Target, a TonB-dependent receptor domain-containing protein from an uncultured Desulfobacter species: MDEVRKLGVEFSVEKKNFLIEGLGAMGSITYTDAEIVKNTNYPESEGKSFPRVPEWTVNTVLSYSPIQDLSIVVGGRYASKPYGDLDNSDNVEGVYGSYDSYLVFDTKIVYTFLKNWKMSLGVDNITAELYHNSHPYPRRTYSAMLEAAF

Starting binder, a 123-residue nanobody: QVQLQESGGGLVQAGGSLRVSCAASGRTFSTYVMAWFRQAPGKEREFLAAMHGDTTLGYGDSVRGRFTISRDYAKNSVDLQLDGLRPEDTAVYYCAAIRKGHYYRYSIMYDYWGQGTQVTVSS

A model of the two together, with the target as the first chain:
Amino acid sequence: MDEVRKLGVEFSVEKKNFLIEGLGAMGSITYTDAEIVKNTNYPESEGKSFPRVPEWTVNTVLSYSPIQDLSIVVGGRYASKPYGDLDNSDNVEGVYGSYDSYLVFDTKIVYTFLKNWKMSLGVDNITAELYHNSHPYPRRTYSAMLEAAF
Amino acid sequence: QVQLQESGGGLVQAGGSLRVSCAASGRTFSTYVMAWFRQAPGKEREFLAAMHGDTTLGYGDSVRGRFTISRDYAKNSVDLQLDGLRPEDTAVYYCAAIRKGHYYRYSIMYDYWGQGTQVTVSS
């Protein structure tokens, strides 16, 4: 692929203490126009959308800190369906081999203690949505992490 | 497993420039969004820039136009070029990583962090 033009616009907002103290709300919406300008190996793709780049993404985060060292976070992430191939001919969703749009929600709890220790517990894709990038992405996934920074 | 190592911090006079680098291992750059944050004493970590693969995702408002994120394939690093430095840019600069598709502007979302590199800007 010889040349790709990517142009985009992002709008984002953030508000601390949204409605109540300790509640933060954040969001962004992004539009991306990714065009194949020059492709010597496949000239028919010139002028088409670059594969696997969603045209629209939306991200939202709500966070709540009832005390200084504890944060509870819920995130939402949306992406529109991208094209999977260079000629932009695919329109299949929801099956093995497809490139899907998605709307998934995540949650995380983060607790900082002893000034230098952080514990995180998370659930990704809490609604267990099935979506694909040629292969299915992980559905509901649980995570835990403990770290120290000195 | 993601391991991140920052380098390139130091003391620089106001108006000067500095390049900080974040070395990573394995296939980190294809799977993860790589970002830079900074934290001054008594402040929250501030988003500076993020990229995935060769694509820049965004810059923080306070640094747009002065800082540039880029990939260095020879060093296997994601670099942040700091230009037009001011005393208020004094902070520890952190490299971080989160899986692609997640919200990249907020530090609390990130799972992997480097140890940080100190940047000090004198007047």

The site spans several target strands and nearby loops, where nonpolar M26, V61, V73 and V110 lie among charged E10, R77, D106 and K108. Numbering is sequential along each chain, with no antibody scheme. Every structure and outcome here comes from computer prediction, without any laboratory measurement. Each design is compared with its parent, the best design so far.

## Design 1

Q: How does Y104T change predicted affinity for the target?

A: It probably lowers it sharply. Y104, in the binder's CDR3 loop, only grazes target E10, yet with threonine the nanobody cannot be placed reliably. That faint contact does not explain the loss.

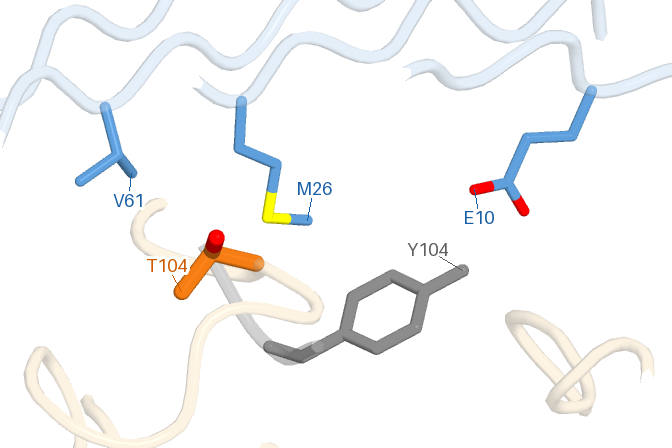
Y104T near target E10, M26 and V61, with the old side chain gray, the new one orange and target residues blue. Throughout, dashed lines are the polar contacts of just the one model drawn; the text counts only contacts that most of the models share.

## Design 2

Q: Is Y103K predicted to improve on the parent?

A: No, it is a large step backward. Binder Y103 rests against target V61, and lysine leaves no dependable binding arrangement. A flexible, charged chain seems a poor substitute for a ring beside valine.

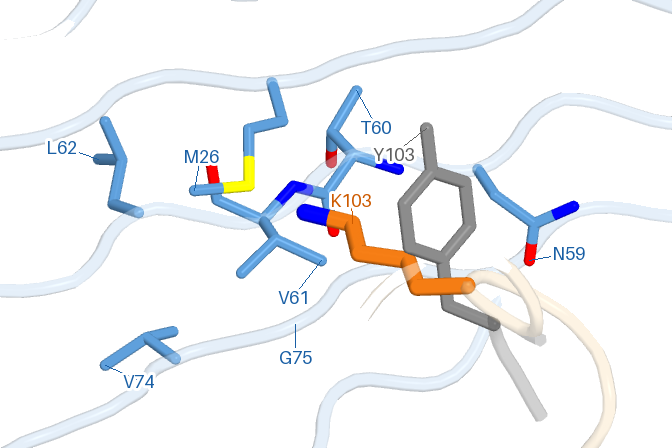
Y103K laid onto the parent's pose, near target N59, V61 and G75.

## Design 3

Q: What is the expected binding outcome of I108N/D111F?

A: Probably much diminished binding. Binder I108 touches target V73 and V110, and its backbone hydrogen-bonds to target K108. Binder D111 forms a salt bridge with that lysine and touches target M145. The variant has no convincing placement. Losing either the nonpolar packing or the charge pair could be responsible.

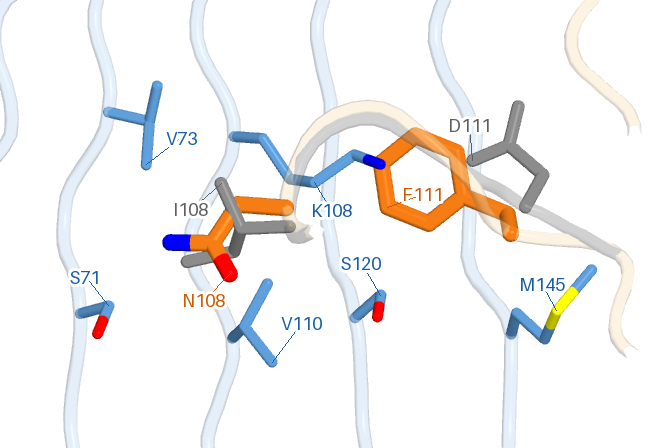
I108N/D111F laid onto the parent's pose, near target V73, K108, V110 and M145.

## Design 4

Q: How does Y112F change predicted affinity?

A: It probably leaves it about unchanged, and the parent stays. Either ring lies against target M145, suggesting that the hydroxyl adds little.

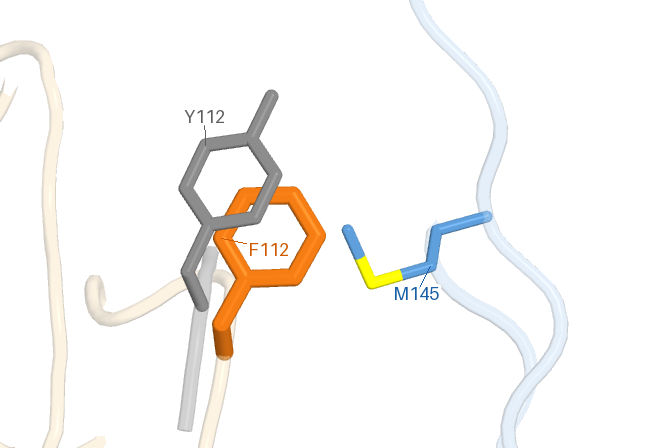
Y112F beside target M145.

## Design 5

Q: Is R105Y/Y112F predicted to be an improvement?

A: No, a step backward. Binder R105 forms a salt bridge with target E10, which tyrosine merely brushes, while F112 keeps the contact with target M145. Since Y112F alone is neutral, R105Y is the likely cause, through lost charge or an ill-fitting ring.

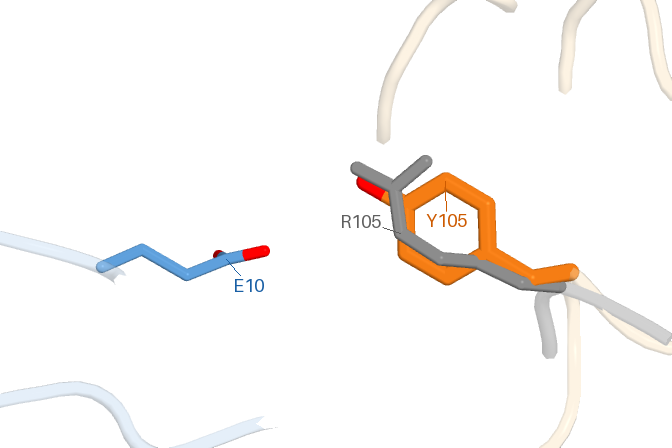
R105Y beside target E10.

## Design 6

Q: What binding outcome is expected from H102S?

A: Probably improved binding, and this design becomes the parent. Like histidine, serine sits against target R77, and it adds a backbone hydrogen bond to target N59. The smaller side chain may let the loop settle closer to the strands. The gain comes despite binder framework residue E44 approaching the like-charged target E14.

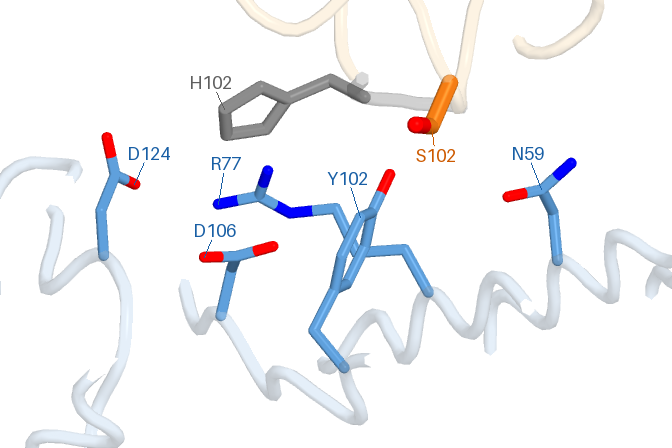
H102S near target N59, R77 and Y102.

## Design 7

Q: What does I108V do to predicted affinity?

A: Probably very little, so isoleucine stays. In this parent, binder I108 touches target V73 and makes a backbone hydrogen bond to target K108. Valine, one carbon smaller and still nonpolar, preserves both.

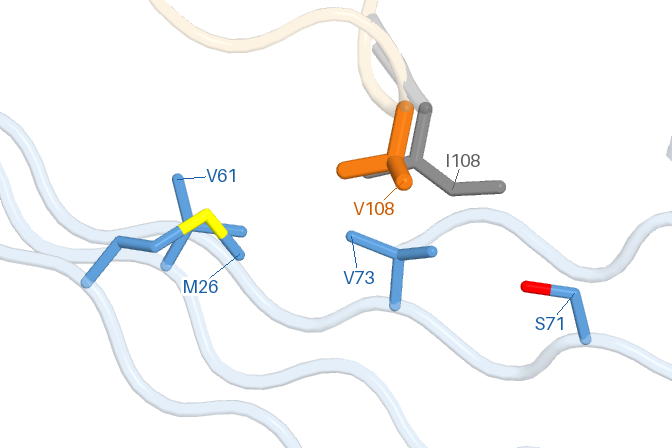
I108V near target S71 and V73.

## Design 8

Q: Is Y103D predicted to bind better than the parent?

A: No, far worse. Binder Y103 now lies against target V61, G75, G76, R77 and D106, hydrogen-bonding to D106 and both glycine backbones. Aspartate yields no reliable complex. It is probably too short to span these contacts, and target D106 may repel it.

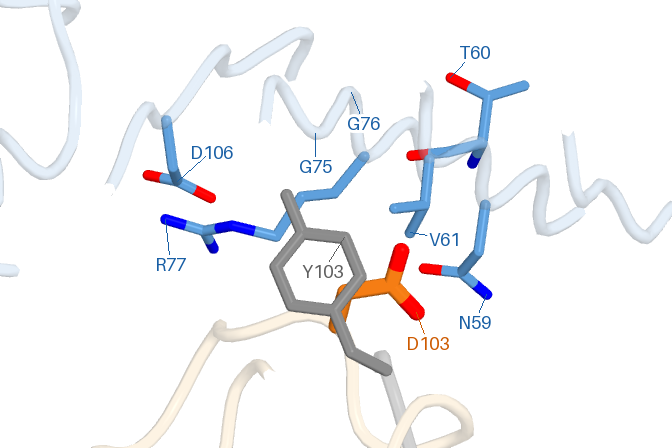
Y103D near target V61, G75, R77 and D106.

## Design 9

Q: What is the expected binding outcome of Y103N?

A: Probably greatly diminished binding. The same tyrosine contacts give way to an uncertain placement. Asparagine is neutral, so charge alone cannot account for the losses at this position. Lysine, aspartate and asparagine all lack the aromatic ring, which is the likelier common cause.

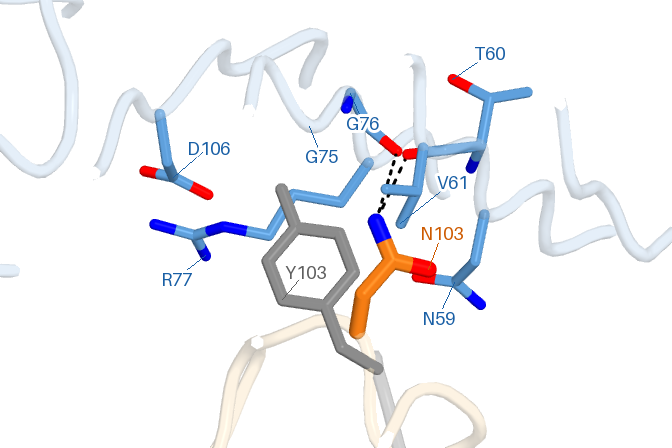
Y103N near target V61, G76, R77 and D106.

## Design 10

Q: How does G101P/Y106F change predicted affinity?

A: It probably raises it, and both substitutions join H102S in the parent. Binder position 101 has no stable target contact before or after. F106 keeps the tyrosine's packing against target M26 and V61 but loses its hydrogen bond to the target S28 backbone. The nanobody shifts, and its Y103 loses contact with target G76. Proline may stiffen the loop, and phenylalanine may suit the nonpolar patch, but neither is tested alone.

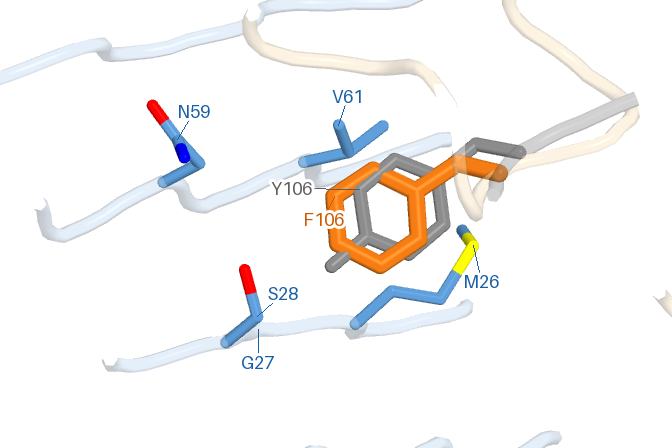
Y106F near target M26, S28 and V61.

## Design 11

Q: Is S102H predicted to improve on this parent?

A: No, it is a large step backward. Serine touches target R77, whereas the restored histidine reaches target N59, R77, Y78 and Y102, hydrogen-bonding to that last tyrosine and the target V58 backbone. More contacts need not mean a better fit: accommodating the ring may displace the rest of the loop.

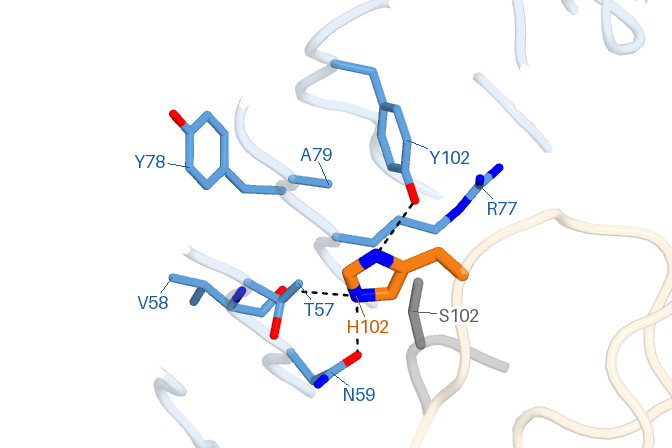
S102H near target V58, N59, R77, Y78 and Y102.

## Design 12

Q: What binding outcome is expected from S102I?

A: Probably much weaker binding. Isoleucine keeps the contact with target R77 and adds packing and a backbone hydrogen bond to target N59, so the contacts do not explain the drop. Histidine and isoleucine differ chemically but are both larger than serine, which suggests a size limit.

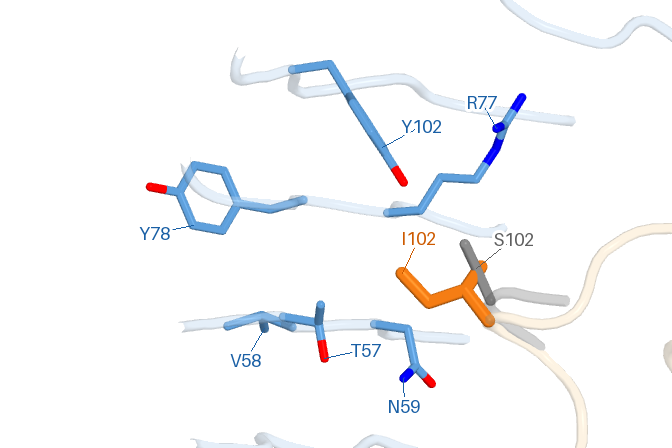
S102I near target N59, R77 and Y102.

## Design 13

Q: How does R105Q change predicted affinity?

A: It probably leaves it about the same, and arginine stays. Glutamine trades the salt bridge with target E10 for packing against target M26. The bridge therefore looks replaceable in this parent, and tyrosine's earlier loss may reflect its shape or the lack of a compensating contact.

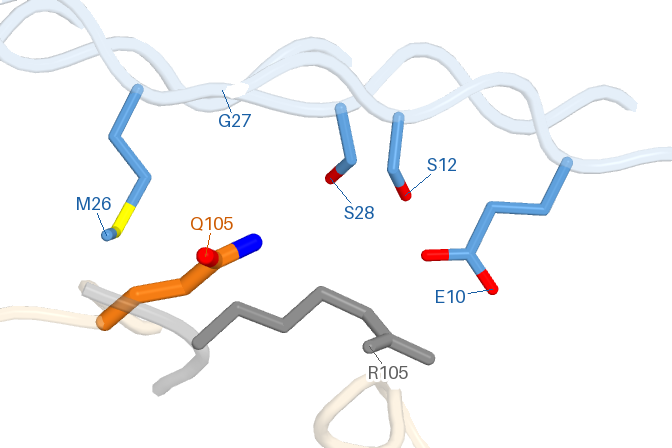
R105Q near target E10 and M26.

## Design 14

Q: Is I108L predicted to be an improvement?

A: Yes, and it becomes the parent. Leucine retains the contact with target V73 and the backbone hydrogen bond to target K108 while also reaching target V110. Elsewhere, binder P101 gains contact with target N133. Branching farther from the backbone may help leucine cover both valines.

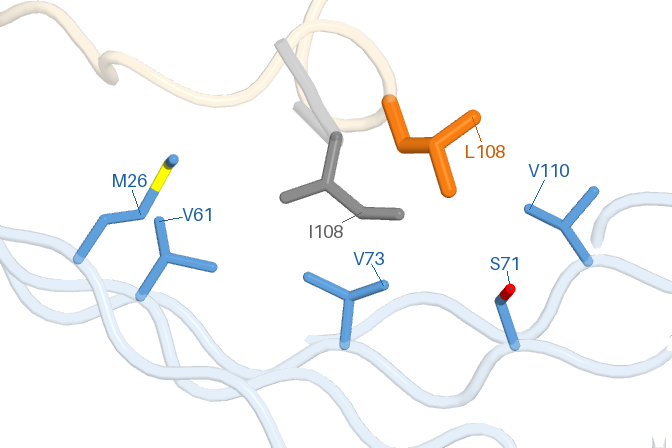
I108L near target V73 and V110.

## Design 15

Q: What is the expected binding outcome of Y110F?

A: Probably greatly diminished binding, so tyrosine stays. Binder Y110 only skims target K108, yet removing its hydroxyl leaves no trustworthy placement. Target contacts do not explain this, though the hydroxyl might support the loop's own shape.

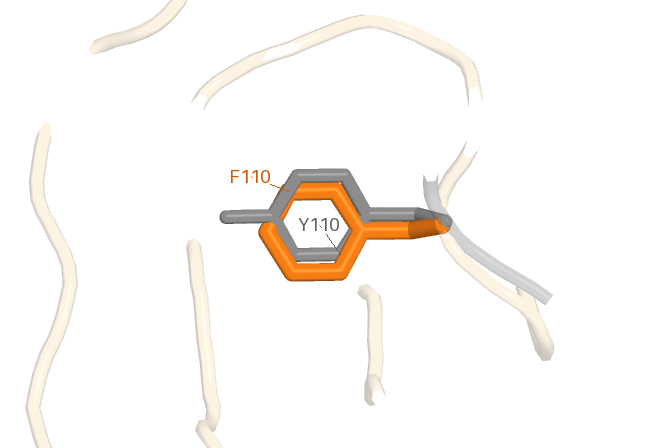
Y110F laid onto the parent's pose, with no target residue close enough to draw.

## What the predictions favor

The best design, G101P/H102S/Y106F/I108L, has a confidently modelled interface and is predicted to bind far better than the starting nanobody: QVQLQESGGGLVQAGGSLRVSCAASGRTFSTYVMAWFRQAPGKEREFLAAMHGDTTLGYGDSVRGRFTISRDYAKNSVDLQLDGLRPEDTAVYYCAAIRKPSYYRFSLMYDYWGQGTQVTVSS

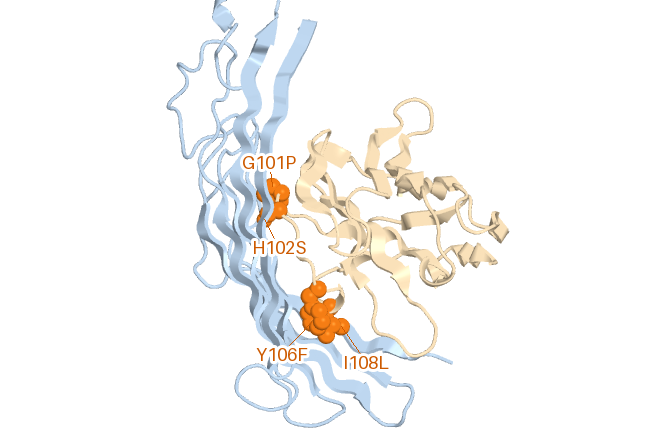
The whole final complex, with the target pale blue, the binder pale orange and the substituted side chains as orange spheres.

CDR3 carries most of this interface, and two of its tyrosines have changed partners. Binder Y104 now lies against target V61, G75, R77 and D106, where Y103 sits in an earlier parent. Binder Y103 instead touches target N59 and hydrogen-bonds to target E10 and S28. Outside CDR3, binder T31 and H52 hydrogen-bond to target Y137, while framework E44 and R64 pair with target K16 and E10, respectively.

The predictions favor a binder with tyrosines at 103, 104 and 110, a small serine at 102, and leucine at 108 against the target's valines. They also favor proline at 101 together with phenylalanine at 106, whose ring covers target M26, V61 and V73. Binder position 105 accepts arginine or glutamine, and 112 accepts tyrosine or phenylalanine. Keeping D111 opposite target K108 is prudent, although its role is not isolated. The changes to avoid are bulk at 102, loss of the ring at 103 or 104, loss of the hydroxyl at 110, the I108N/D111F pair, and probably tyrosine at 105.